# Mutations in a nanobody against a Laceyella YolD-like protein

Target, a YolD-like family protein from Laceyella (possibly a single domain of it): MGSFMQERQERLREEVQSRKLMRVAPVGREKSDVEWSLKQLGMDCMWEKSETGAHTVSVYGELARQTGRMVVIYDKHYRVSECHAFHPCHVDEIEWVKRS

Starting binder, a 118-residue nanobody (VHH): QVQLVESGGGLVQPGGSLRLSCVASGFTYDYYVMNWFRQAPGKEREFVAGVISLFDITYYADSVKGRFTVSRDDAKNTVYLQMNSLKPEDTGVYYCKRTDVLAREELWGQGTQVTVSS

The site is largely helical, running from target Gln17 to Val24 and from Asp33 to Leu41, with Arg29 and Met43 in loops and Arg69 on a strand. Initially, the binder's CDR1 meets Lys20, Arg23 and Gln40. CDR2 lies against Gln17, Lys20, Leu21, Leu41, Met43 and Arg69, and CDR3 reaches Arg23, Val24, Asp33, Trp36, Ser37, Gln40 and Leu41.

All structures and binding effects described here are computed predictions, not measurements. Residues are numbered sequentially along each chain, without an antibody numbering scheme. Mutations are always in the binder, and each candidate is compared with its parent, the best design up to that point.

## The Trp36 face and neighbouring contacts

Introduced into the binder, p.Thr99Ser gives a predicted affinity that is compromised. Thr99 in CDR3 rests against target Trp36, whereas the serine candidate cannot be placed reliably on the target. Losing a methyl group beside the indole ring may matter in this background, but no dependable structure shows it. The starting binder remains the parent.

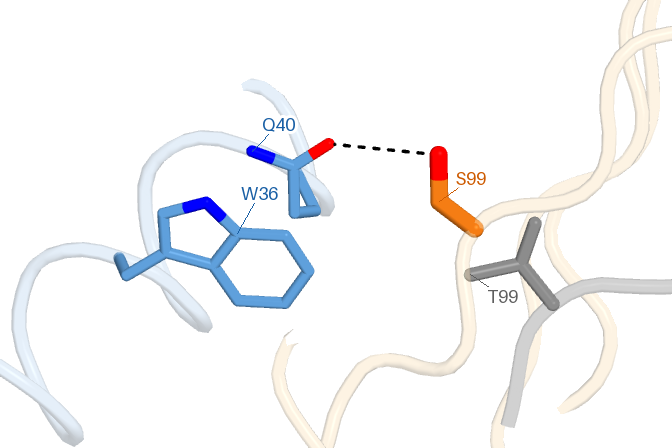
Binder p.Thr99Ser beside target Trp36 and Gln40, with the old side chain gray, the new one orange and target residues blue. These views use one predicted model apiece and draw its polar contacts as dashes; the discussion ignores those that don't recur across predictions.

Carrying p.Tyr29Ser, p.Thr99Ser, p.Leu102Ile and p.Arg104Leu, the binder is, in relation to the parent, improved in predicted binding. In CDR3, Leu104 gives up the arginine's salt bridge to target Asp33 and lies against Arg29, Asp33 and Trp36. Ile102 keeps the packing on Arg23 and Val24 and adds a backbone hydrogen bond to Arg29. Ser99 and, newly, binder Glu106 touch Trp36, while CDR1 position 29 has no lasting contact in either form.

Elsewhere, binder Asp30 and Tyr31 lose their polar links to target Lys20. Broader coverage of Trp36 may outweigh this, although no single mutation can be credited. All four are carried forward, including the serine that is unfavorable alone.

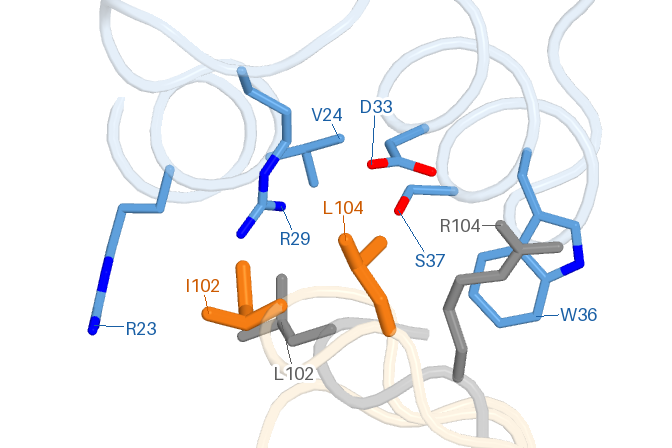
Binder p.Arg104Leu and p.Leu102Ile among target Arg23, Val24, Arg29, Asp33 and Trp36.

As a result of p.Tyr31Gly, p.Ser99Thr, p.Ile102Leu and p.Leu104Arg, predicted affinity toward the target is lost. CDR3 returns to its starting sequence, recovering the salt bridge to target Asp33 but losing its contacts with Arg29. In CDR1, glycine removes the ring that lies on Lys20 and Arg23 and hydrogen-bonds to the latter.

Binder Asp30 now pairs with Arg23, Phe55 replaces Leu54 against Lys20 and Leu21, and Val33 leaves Gln40, which Thr99 now touches. With changes this widespread, the loss cannot be assigned to one position. The parent is kept.

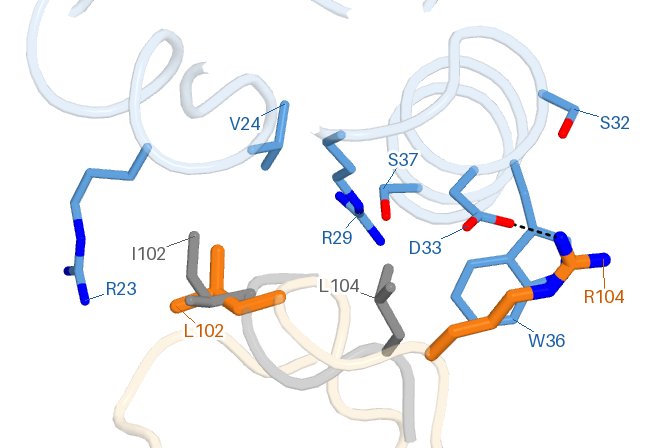
Binder p.Leu104Arg and p.Ile102Leu near target Arg23, Val24, Arg29, Asp33 and Trp36.

For p.Tyr31Thr, p.Phe55Trp, p.Leu104Ser and p.Glu106Lys together, the predicted outcome is a large loss of affinity. No credible binding arrangement emerges. In the parent, Tyr31 covers target Lys20 and Arg23, Phe55 of CDR2 touches Gln17, and Leu104 and Glu106 both meet Trp36. The candidate shrinks two of these side chains, enlarges another and reverses a charge, any of which could contribute. None is retained.

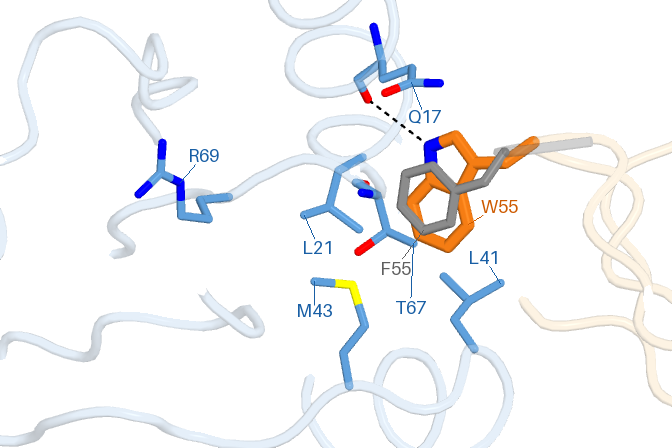
Binder p.Phe55Trp near target Gln17, Leu21, Leu41, Met43 and Arg69.

## The margins of CDR2 and CDR1

Introduced into the binder, p.Ile57Thr leaves the predicted affinity essentially conserved. Neither residue at this CDR2 position makes persistent contact with the target, which probably explains why a smaller, more polar side chain is tolerated. The parent keeps Ile57.

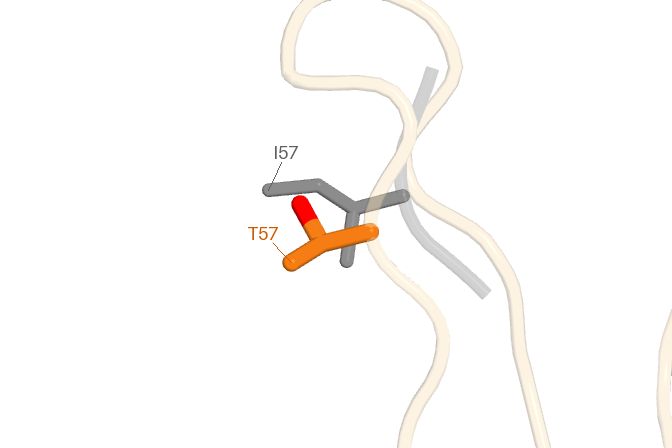
Binder p.Ile57Thr, with no target residue near enough to be drawn.

Carrying p.Tyr32Asp, the binder is predicted to bind better than the parent. Neither tyrosine nor aspartate at this CDR1 position engages the target steadily, but the neighbours change. Binder Asp30 regains its salt bridge to target Lys20, and Tyr31 regains its hydrogen bond to the Lys20 backbone.

The effect therefore appears indirect. Aspartate may alter how the loop sits, or its negative charge may suit a helix bearing Lys20 and Arg23. This candidate becomes the parent.

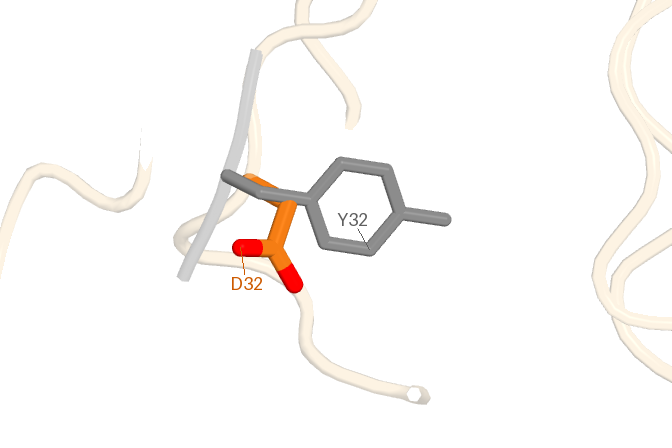
Binder p.Tyr32Asp, with no target residue within drawing range.

## CDR3 beside Arg29

As a result of p.Ile102Arg, predicted affinity falls sharply. Ile102 sits against target Arg23 and Val24, with its backbone hydrogen-bonded to Arg29, whereas the arginine candidate finds no well-defined position on the target. A plausible cause is the placement of a long, positive side chain near two target arginines, where a compact hydrophobic one fits. The mutation is discarded.

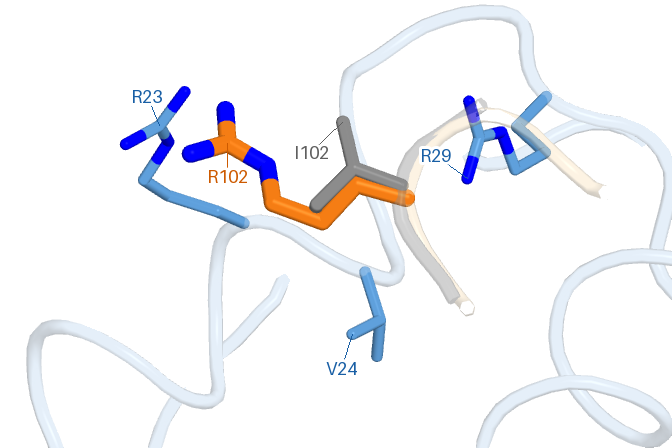
Binder p.Ile102Arg, superimposed on the parent's pose, with target Arg23, Val24 and Arg29.

With p.Leu104Phe, the predicted outcome is a loss of affinity. Phenylalanine touches the same target residues as leucine, namely Arg29, Asp33 and Trp36, so the contacts do not explain the difference. The larger, rigid ring may fit this space less well, despite the chance to lie beside a tryptophan. Leu104 stays.

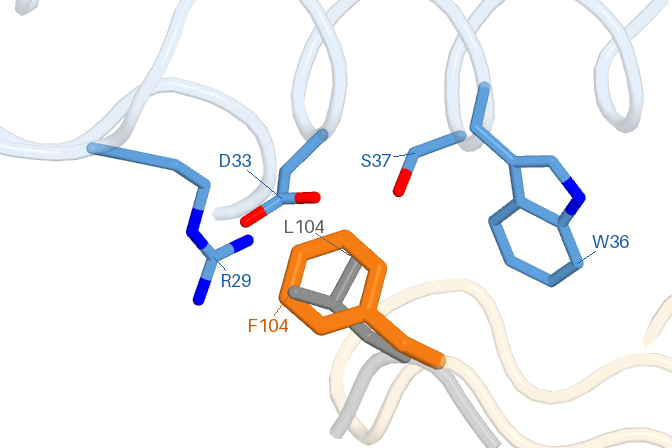
Binder p.Leu104Phe with target Arg29, Asp33, Trp36 and Ser37.

## Around Gln40 and Lys20

Introduced into the binder, p.Val33Thr compromises the predicted affinity. Both side chains at this CDR1 position rest on target Gln40, and the candidate even gains a hydrogen bond from binder Ser99 to that glutamine. Threonine resembles valine in shape but has a hydroxyl in place of a methyl. The cost of partly shielding that polar group from water may exceed the value of the new bond. Val33 is retained.

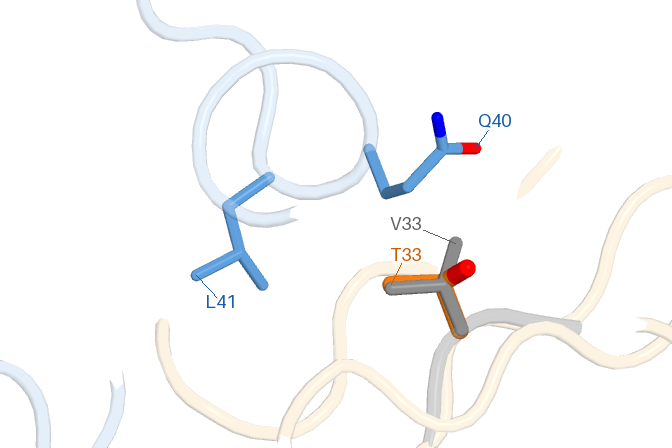
Binder p.Val33Thr beside target Gln40 and Leu41.

Carrying p.Tyr31Lys, the binder is severely impaired in predicted binding relative to the parent. Tyr31 lies along target Lys20 and Arg23 and hydrogen-bonds to the Lys20 backbone. With lysine, the complex can no longer be modelled with confidence. Repulsion from these two basic residues is a likely reason, and the mutation is dropped.

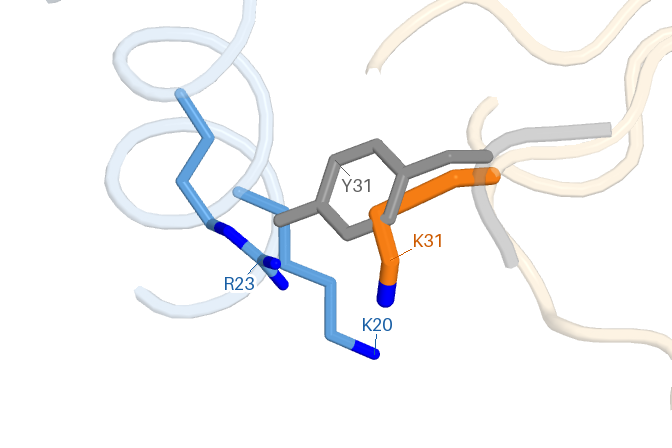
Binder p.Tyr31Lys with target Lys20 and Arg23.

As a result of p.Val101Thr, predicted affinity is neither appreciably gained nor lost. This CDR3 residue keeps its backbone hydrogen bond to target Ser37 and its packing on Ser37, Gln40 and Leu41, giving up only Val24. The exchange that is costly at position 33 is thus tolerated here, perhaps because shape and backbone placement matter most. The parent keeps valine.

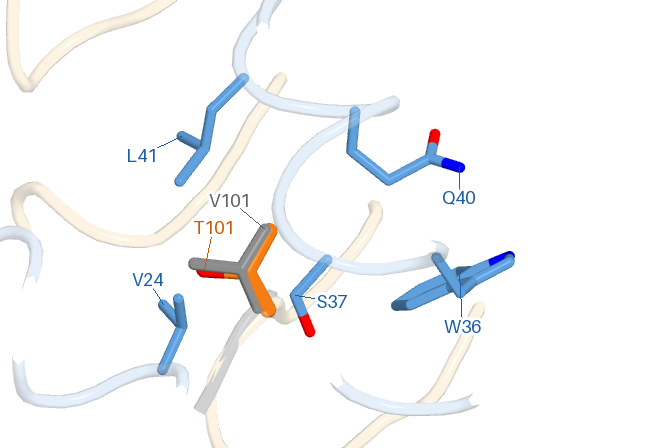
Binder p.Val101Thr among target Val24, Trp36, Ser37, Gln40 and Leu41.

For p.Asp30Leu, the predicted outcome is no real change in affinity. The salt bridge from CDR1 to target Lys20 gives way to nonpolar contact with the same residue. Lysine offers a hydrocarbon stem as well as a charged tip, and the two ways of engaging it appear comparable. The salt bridge alone is therefore unlikely to account for the benefit of Asp32. Asp30 remains.

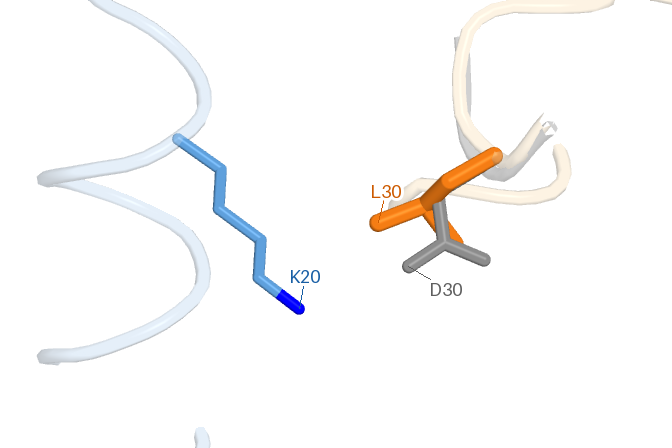
Binder p.Asp30Leu next to target Lys20.

Introduced into the binder, p.Tyr31Ile gives a predicted affinity that is about conserved. Isoleucine still touches target Lys20 but loses the tyrosine's hydrogen bond and its contact with Arg23. Binder Asp30 gains a salt bridge to Arg23, which may compensate, and Ser99 slips away from Trp36. An aromatic ring thus seems dispensable here, and the result with lysine more likely reflects charge. The parent is unchanged.

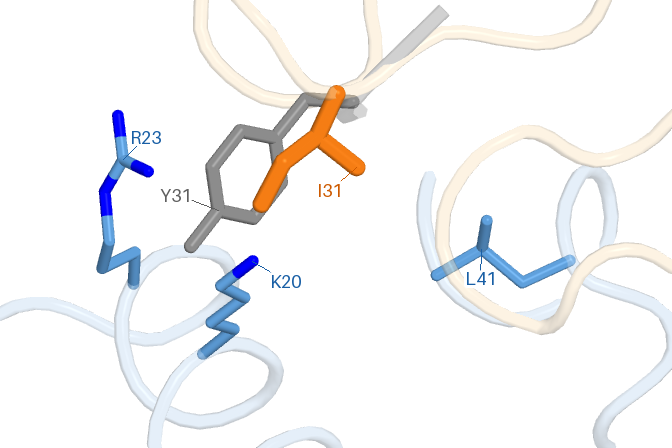
Binder p.Tyr31Ile with target Lys20, Arg23 and Leu41.

## CDR3 and CDR1 across the helical surface

Carrying p.Ile102Leu, the binder improves on the parent in predicted binding. Leucine preserves the packing on target Arg23 and the backbone hydrogen bond to Arg29. It no longer touches Val24, which binder Tyr31 now reaches. Moving the side-chain branch farther from the backbone may let CDR3 and CDR1 share this surface better.

The mutation restores the starting residue and is carried forward. It also suggests that Ile102 is not the source of the earlier four-mutation gain, although the backgrounds differ.

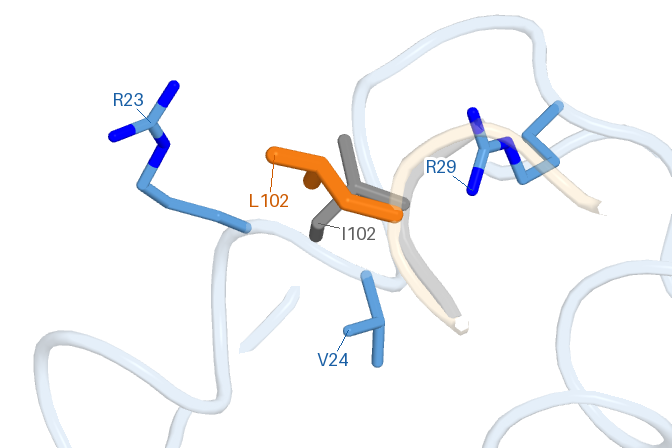
Binder p.Ile102Leu with target Arg23, Val24 and Arg29.

As a result of p.Val33Lys, much predicted affinity is lost. Lysine still contacts target Gln40, but binder Phe55 loses its packing on Leu21. A long, charged side chain may be hard to accommodate here and may disturb CDR2. Together with the threonine result, this points to a preference for a small nonpolar residue. The parent keeps Val33.

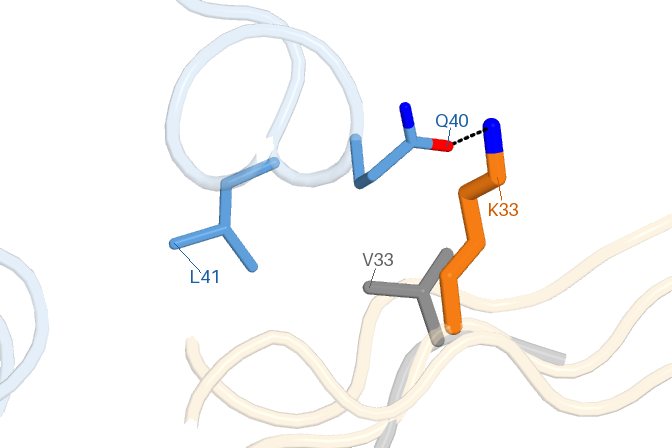
Binder p.Val33Lys near target Gln40 and Leu41.

With p.Ala103Leu, the predicted outcome is an essentially unchanged affinity. Although its CDR3 neighbours both engage the target, position 103 makes no sustained contact as alanine or leucine. The added hydrophobic bulk apparently finds no partner and is not adopted.

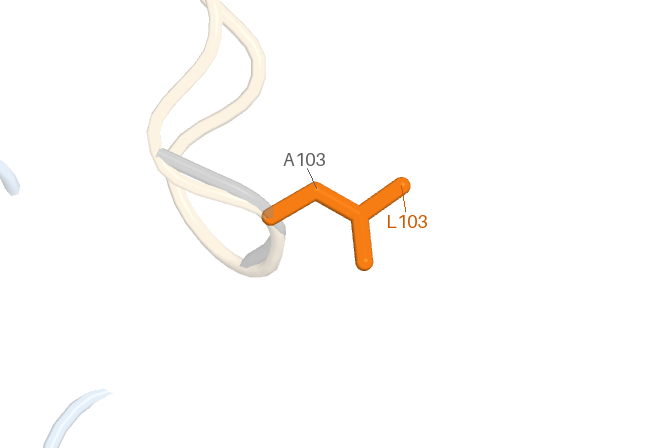
Binder p.Ala103Leu, with no target residue close enough to appear.

## The complete interface

The best design overall has the sequence: QVQLVESGGGLVQPGGSLRLSCVASGFTSDYDVMNWFRQAPGKEREFVAGVISLFDITYYADSVKGRFTVSRDDAKNTVYLQMNSLKPEDTGVYYCKRSDVLALEELWGQGTQVTVSS

It differs from the starting binder by p.Tyr29Ser, p.Tyr32Asp, p.Thr99Ser and p.Arg104Leu. Its predicted binding is far better, and its interface is modelled with confidence.

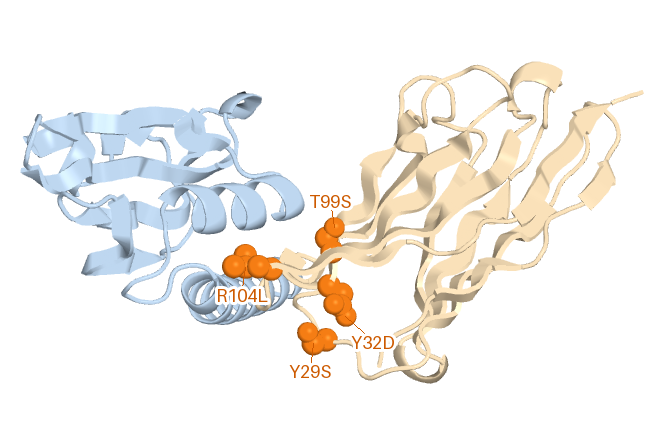
The whole final complex, with the target pale blue, the binder pale orange and the side chains that differ from the start shown as orange spheres.

The predictions favor mostly uncharged side chains of modest size against this target. In CDR3, Leu102 suits target Arg23 while its backbone bonds to Arg29, and Leu104 joins Ser99 and Glu106 around Trp36, although Ser99 is supported only in combination. Position 101 takes valine or threonine against Ser37, Gln40 and Leu41. In CDR2, Ile52, Leu54 and Phe55 cover the patch around Leu21, Leu41 and Met43, but none is tested alone.

In CDR1, the predictions favor valine at position 33 against target Gln40, tyrosine or isoleucine at 31, and aspartate or leucine at 30 against Lys20. Aspartate at 32 helps without steady contact, whereas the mutations at 57 and 103 make little difference. The changes to avoid are positive charge at binder positions 31, 33 and 102, threonine at 33 and phenylalanine at 104.